User: The target is a DUF6233 domain-containing protein from an unclassified Streptomyces: MSGSEPAMPSRLELLRFLRRYLLNELARVDGWIQQETLRDEGRRGAHLRATRAAERPWWLHHEDGKPVRLHASGCFFISRHDTGGACTRREALEALAQGAEACSGCRPDTDLGVE

The starting binder is a nanobody, numbered sequentially along its chain: QVQLQESGGGLVQAGGSLRLSCAASGSGYRLIIAGWYRQAPGKEREQVAGIKDDGEIRYADSVKGRFTISRDNDTVYLQMNSLKPEDTAVYYCAAEFRSKYSDRPGDIYWGQGTQVTVSS

Backbone model:
Amino acid sequence: MSGSEPAMPSRLELLRFLRRYLLNELARVDGWIQQETLRDEGRRGAHLRATRAAERPWWLHHEDGKPVRLHASGCFFISRHDTGGACTRREALEALAQGAEACSGCRPDTDLGVE
Amino acid sequence: QVQLQESGGGLVQAGGSLRLSCAASGSGYRLIIAGWYRQAPGKEREQVAGIKDDGEIRYADSVKGRFTISRDNDTVYLQMNSLKPEDTAVYYCAAEFRSKYSDRPGDIYWGQGTQVTVSS
């Protein structure tokens, strides 16, 4: 260090640098907190969806109030334009008994053991 | 009526690529939902990939990143890269078509299948 030039930062300059450094570190931690918060919310949401799906593992397509096709929940052949909803095992069996068609893509009749 | 014809199967070395095609024959219909399924000997048929007319795409976890489904009008494709021996199966095209003149739910049609064999 040279004693003849002001190359050494002042106490005020050092404190301002420290403050800027700490703010940067805080921003990093805030980012990590945000990511962990989103992960926690995603896990809770996944649990709730899994519980509901287990209660209603089939999906029933209706036309004019009549059941027309039964799917397993999540079947890719469920069109966004189809009117219907998730249903219980009992409702699925009733729909098949009323003449609803078992989807050939997901084959819910096999899973239900219908003979 | 609509008929589906698969093509592009065959024998390929592990790490290789194949492109499957599924062509629909018939007029007066539009493709709503299409997908590729596969069945290996002694296993149940499984969905590999699907594509809908609204742009929704789905892949099985076992093929994600290696396979790409696409469509051009009423033809559906499956590009299969980085093939593995466990990809060996008969591959089926399945599609739902609806009449261009009706909003009634369409039927689901299946192709006869094309063999894909990946040797180690």

Expert: All the structures and binding outcomes here are computed predictions, and none comes from an experiment.

User: What do the binder mutations Arg58Lys and Pro105Val do together?

Expert: This variant is predicted to be advantageous and becomes the reference, the design that further mutations build on. In CDR2, Lys58 still rests against target Phe76 but lacks the arginine's hydrogen bond to the backbone of target Gly74. In CDR3, Val105 keeps the proline's contacts with target His61 and Glu63, reaches target Val68, and adds a backbone hydrogen bond to Glu63. Binder Arg104 also gains salt bridges with target Glu63 and Asp64. Valine has a backbone NH that proline lacks, which may help seat the loop, though this pair alone cannot assign the credit.

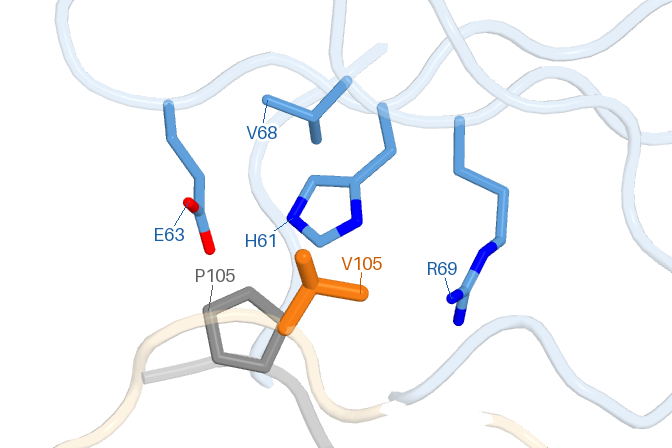
Pro105Val is shown with the old side chain in gray, the new one in orange, and target His61, Glu63, Val68 and Arg69 in blue. Throughout, dashed lines are the polar contacts of just the one model drawn; only those that persist from model to model count as bonds in the text.

User: What about Gly50Leu with Arg98Thr?

Expert: The calculation disfavors the pair, so the reference stands. Gly50 in CDR2 only grazes target Phe76, whereas leucine lies against both Phe76 and Phe77, although binder Ile33 loses touch with target Phe76 and Ser79. In CDR3, Thr98 gives up the arginine's salt bridge to target Asp82 and finds no lasting partner. Either crowding or the missing charge could be responsible.

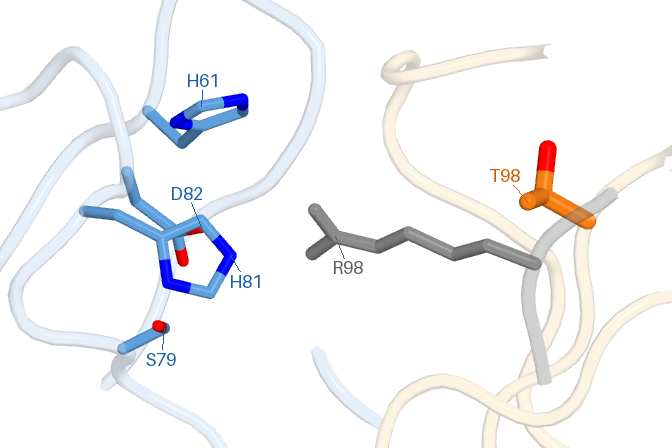
Arg98Thr is shown with target His61, Ser79, His81 and Asp82.

User: How does Val105Leu fare?

Expert: It comes out behind in the prediction and is dropped. Leucine retains the contact with target His61 and the backbone hydrogen bond to target Glu63, but its side chain leaves Glu63 and Val68 for target Arg69. The reference's salt bridge between binder Glu96 and Arg69 also disappears. The longer side chain seems to fit this patch less well.

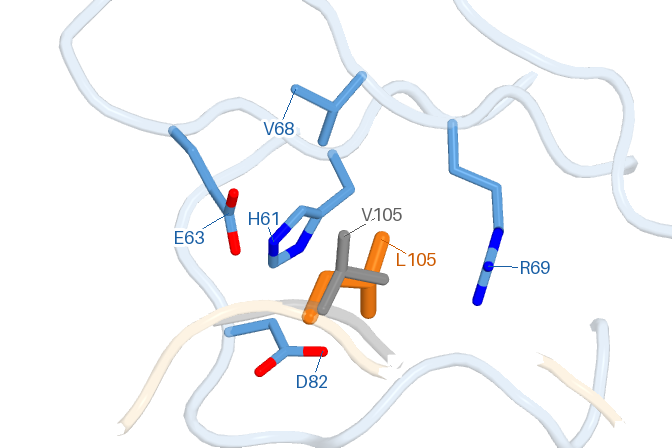
Val105Leu is shown with target His61, Glu63, Val68, Arg69 and Asp82.

User: And Glu96Met?

Expert: It is predicted to destabilize the complex, so Glu96 stays. This CDR3 glutamate both touches target Phe77 and pairs with target Arg69. Methionine preserves only the contact with the ring, and binder Val105 parts from target Val68. Leaving Arg69 without its acidic partner is a plausible cost, apparently not repaid by a new salt bridge from binder Asp53 to target Arg80.

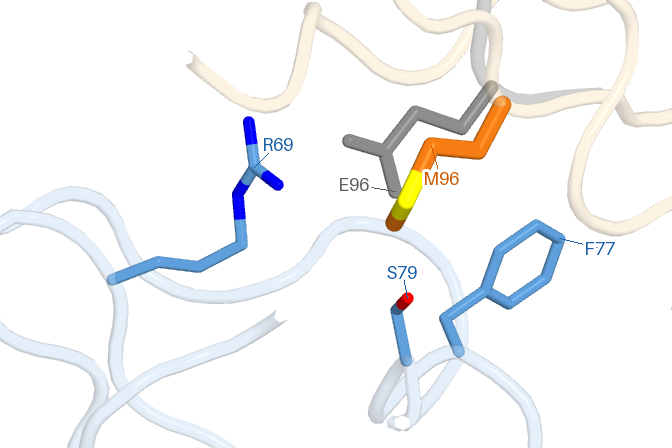
Glu96Met is shown with target Arg69, Phe77 and Ser79.

User: What happens with Ile108Pro?

Expert: It is predicted to be severely damaging and is discarded. Ile108 in CDR3 lies against target Arg69 and Phe77, while proline reaches only Phe77. Arg69 switches its salt bridge from binder Glu96 to binder Asp107, and binder Val105 loses target Val68. Changes spread along the loop suggest that proline's constrained backbone disturbs more than its own site.

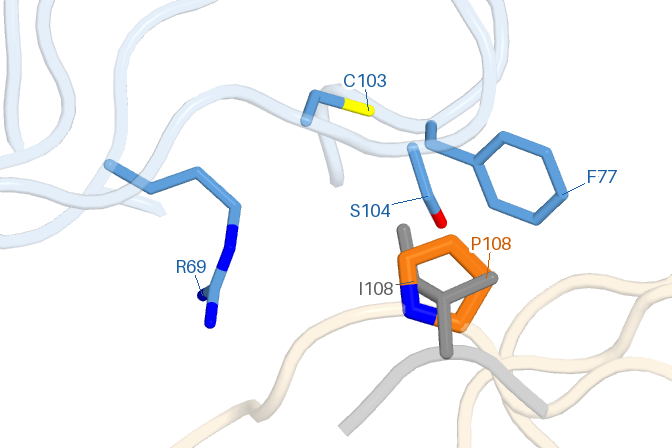
Ile108Pro is shown with target Arg69, Phe77, Cys103 and Ser104.

User: What does Gly35Ile do?

Expert: The calculation favors it, and Ile35 joins Lys58 and Val105 in the reference. Gly35, in CDR1, has no consistent contact with the target. Isoleucine meets the rings of target Phe76 and Phe77, while binder Tyr37 loses its contact with Phe77. The branched hydrocarbon probably fills space that glycine leaves empty, covering an aromatic surface that suits a nonpolar partner.

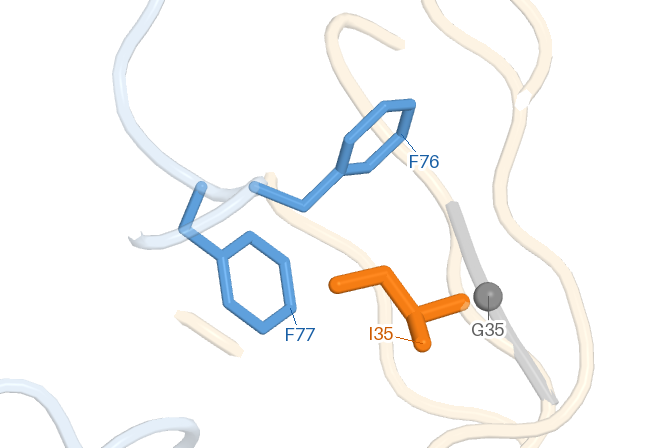
Gly35Ile is shown with target Phe76 and Phe77.

User: How about Lys52Arg with Asp53Glu?

Expert: They are predicted to be tolerated, with no clear gain, so neither is kept. Lys52 in CDR2 touches target Phe76 and hydrogen-bonds to the backbone of Phe76 and Ile78. Arginine instead bonds to the backbone of target Phe77 and leans on target Ser79, perhaps an even exchange. Position 53 has no persistent target contact with either acid.

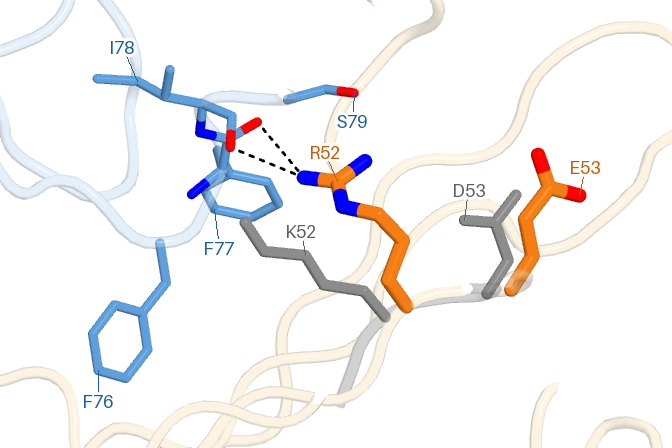
Lys52Arg and Asp53Glu are shown with target Phe76, Phe77, Ile78 and Ser79.

User: What is the result of Lys58Pro with Val105Pro?

Expert: This variant falls far behind in the prediction and is set aside. Pro58 still touches target Phe76, but binder Ile33 and Glu56 no longer do. Pro105 keeps valine's neighbors, target His61, Glu63 and Val68, without the backbone hydrogen bond to Glu63. Separate parts of the interface are affected, and either mutation could contribute.

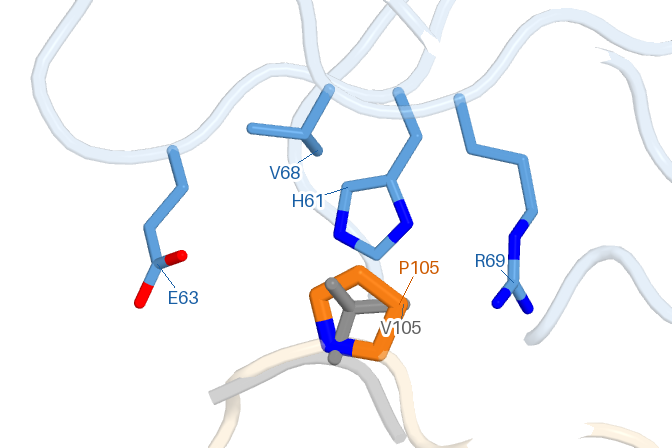
Val105Pro is shown with target His61, Glu63, Val68 and Arg69.

User: And Asp54Glu?

Expert: It is predicted to be harmless but no improvement, and Asp54 stays. The CDR2 aspartate sits against target Arg80 and forms a salt bridge with it. The longer glutamate keeps the contact without the bridge, which suggests that this charge pair contributes little.

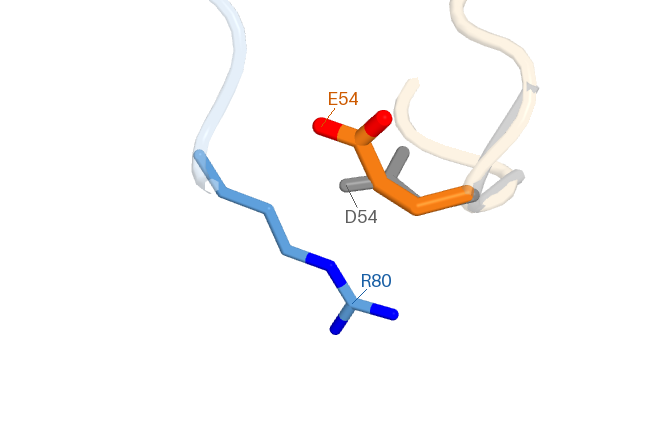
Asp54Glu is shown with target Arg80.

User: What does Val105Pro do alone?

Expert: It is predicted to be harmful, so valine remains. Proline again touches target His61, Glu63 and Val68 but loses the backbone hydrogen bond to Glu63. The salt bridges from binder Glu96 to target Arg69 and from binder Arg104 to target Asp64 go too. Because this restores the starting residue, it supports a role for Val105 in the first variant's gain.

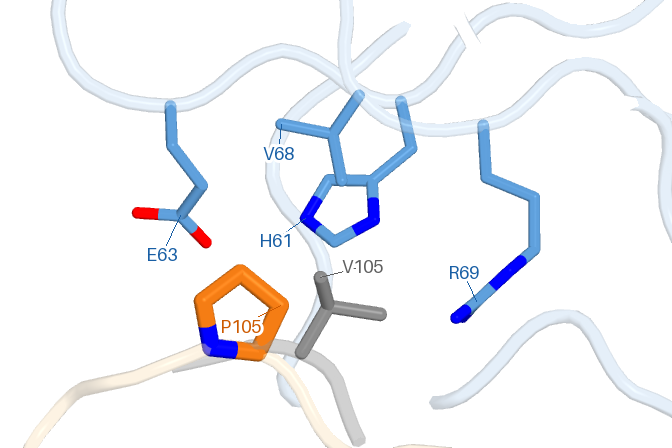
Val105Pro appears beside target His61, Glu63, Val68 and Arg69.

User: What about Asp54Glu with Glu96Val?

Expert: The calculation strongly disfavors them, and the reference is unchanged. Here Glu54 preserves the salt bridge to target Arg80. Val96 still touches target Phe77 but cannot pair with target Arg69, while binder Arg98 leaves target Asp82 for His81 and binder Val105 loses target Val68. Since Asp54Glu alone is tolerated, Glu96Val is the likelier cause, though the mutations may interact.

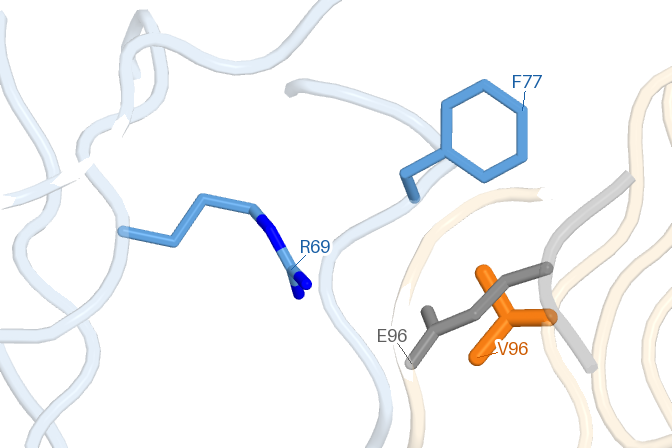
Glu96Val is shown with target Arg69 and Phe77.

User: How do Glu96Leu and Val105Pro fare together?

Expert: They come out about level with the reference in the prediction and are not adopted. Leu96 keeps the contact with target Phe77 and loses the salt bridge to target Arg69, which pairs with binder Asp107 instead. Pro105 lacks the backbone bond to target Glu63, and binder Arg104 loses its bridges to target Glu63 and Asp64. Asp107 may compensate in part, but the same pairing does not rescue Ile108Pro. The contacts do not explain why this variant holds up when Val105Pro alone does not.

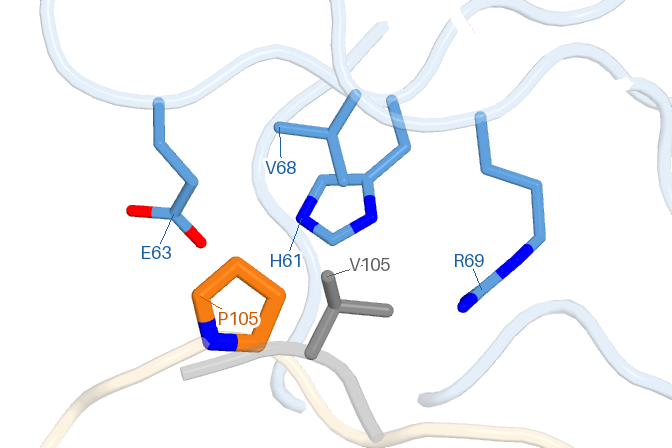
Val105Pro is drawn among target His61, Glu63, Val68 and Arg69.

User: And Lys58Pro by itself?

Expert: It is predicted to be damaging and is not kept. Proline touches target Phe76 as lysine does, yet binder Ile33 and Glu56 again lose that ring. Binder Tyr37 gains contacts with target Phe77 and Gly105, apparently too little to compensate. Proline may distort the binder strand that positions its neighbors around Phe76. Each proline is thus unfavorable alone, consistent with the larger setback from Lys58Pro and Val105Pro together.

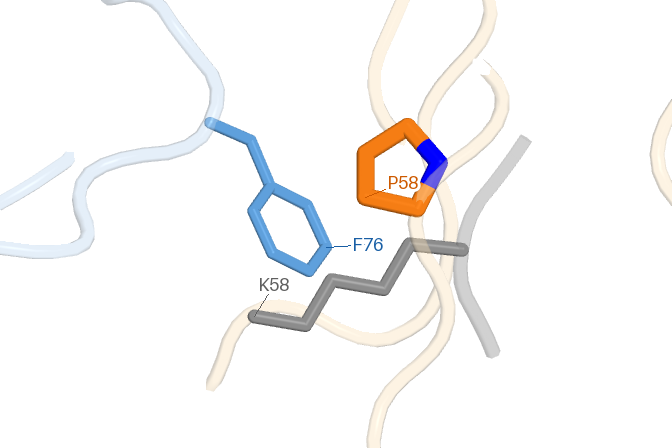
Lys58Pro is shown with target Phe76.

User: What happens with Gly106Gln?

Expert: It is disfavored by the calculation, so glycine stays in this CDR3 position. The backbone hydrogen bond to target Arg69 survives, but the glutamine side chain adds no contact, and binder Val105 no longer nestles against target Glu63 and Val68. Glycine may permit a loop shape that places its neighbor well.

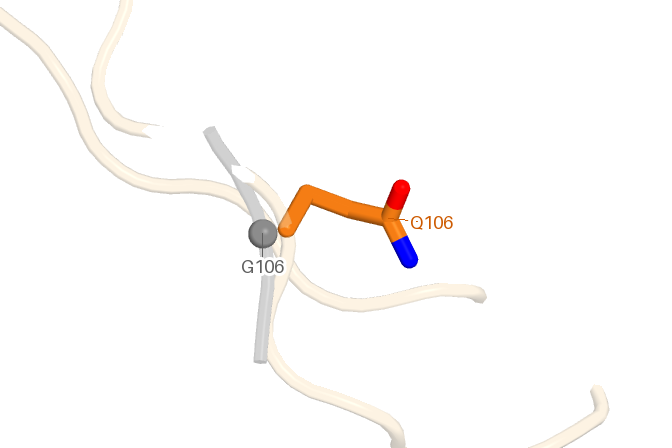
Gly106Gln is shown with no target residue near enough to be drawn.

User: How does Arg104Gly fare?

Expert: It is predicted to destabilize the complex and is left out. Arg104 in CDR3 lies along target Glu63 and forms salt bridges with Glu63 and Asp64. Glycine makes no lasting contact, and binder Val105 loses its backbone bond to Glu63. Both the missing positive charge and a more flexible loop could matter at this acidic patch.

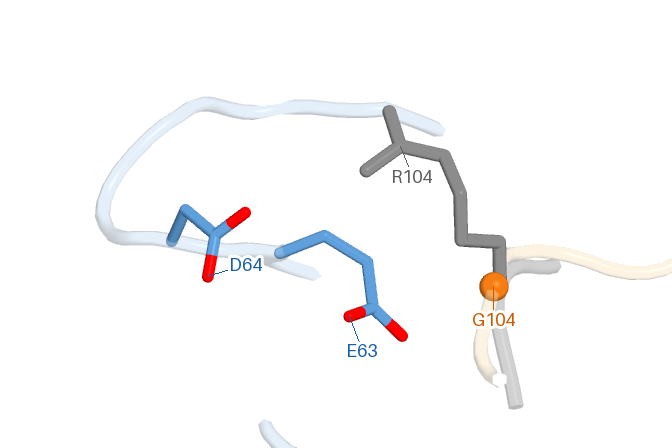
Arg104Gly is shown with target Glu63 and Asp64.

User: What about Ile33Leu with Glu96Tyr?

Expert: The pair is predicted to be very harmful and is rejected. In the reference, Ile33 in CDR1 touches target Phe76, Phe77 and Ser79, while Glu96 touches Phe77 and pairs with target Arg69. The variant cannot be placed reliably on the target, so its contacts are unknown. A bulky tyrosine might crowd Phe77, but neither mutation can be singled out.

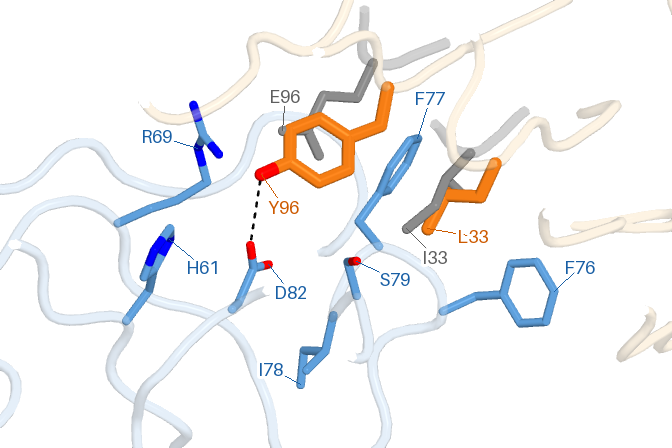
Ile33Leu and Glu96Tyr are shown with target residues including Arg69, Phe76, Phe77 and Ser79.

User: Which design is best overall, and what does this target want from a binder?

Expert: The best carries Gly35Ile, Arg58Lys and Pro105Val. It comes out far ahead of the start in the prediction, with moderate confidence in its modelled interface.

Its sequence is: QVQLQESGGGLVQAGGSLRLSCAASGSGYRLIIAIWYRQAPGKEREQVAGIKDDGEIKYADSVKGRFTISRDNDTVYLQMNSLKPEDTAVYYCAAEFRSKYSDRVGDIYWGQGTQVTVSS

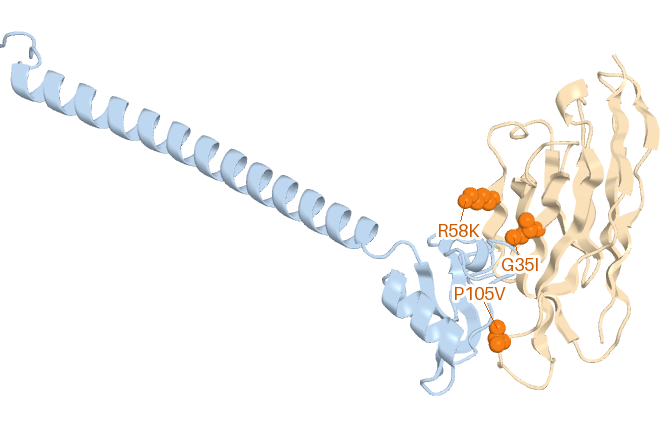
The whole complex is shown with the target in pale blue, the binder in pale orange, and the side chains changed from the start as orange spheres.

The predictions favor nonpolar cover for target Phe76 and Phe77, supplied by binder Ile33, Ile35 and Ile108, with Ile35 the clearest single gain. Beside these, binder position 52 offers a basic side chain to the target backbone, and lysine or arginine appears to serve.

At target Glu63 and Asp64, they favor a positive Arg104, followed in the binder by a compact Val105 with its backbone free to hydrogen-bond, and then Gly106. Binder Glu96 is the safest partner for target Arg69, although leucine is tolerated alongside Pro105. Binder Arg98 pairs with target Asp82, and framework Arg45 and Trp110 hydrogen-bond to target Ser104, but their individual worth is untested. Binder positions 53 and 54 appear to accept either acid.

The predictions argue against proline at binder positions 58 and 108, or alone at 105, and against leucine at 105, glutamine at 106, glycine at 104 and methionine at 96. Valine and tyrosine at 96 are also suspect, though each appears only with another mutation.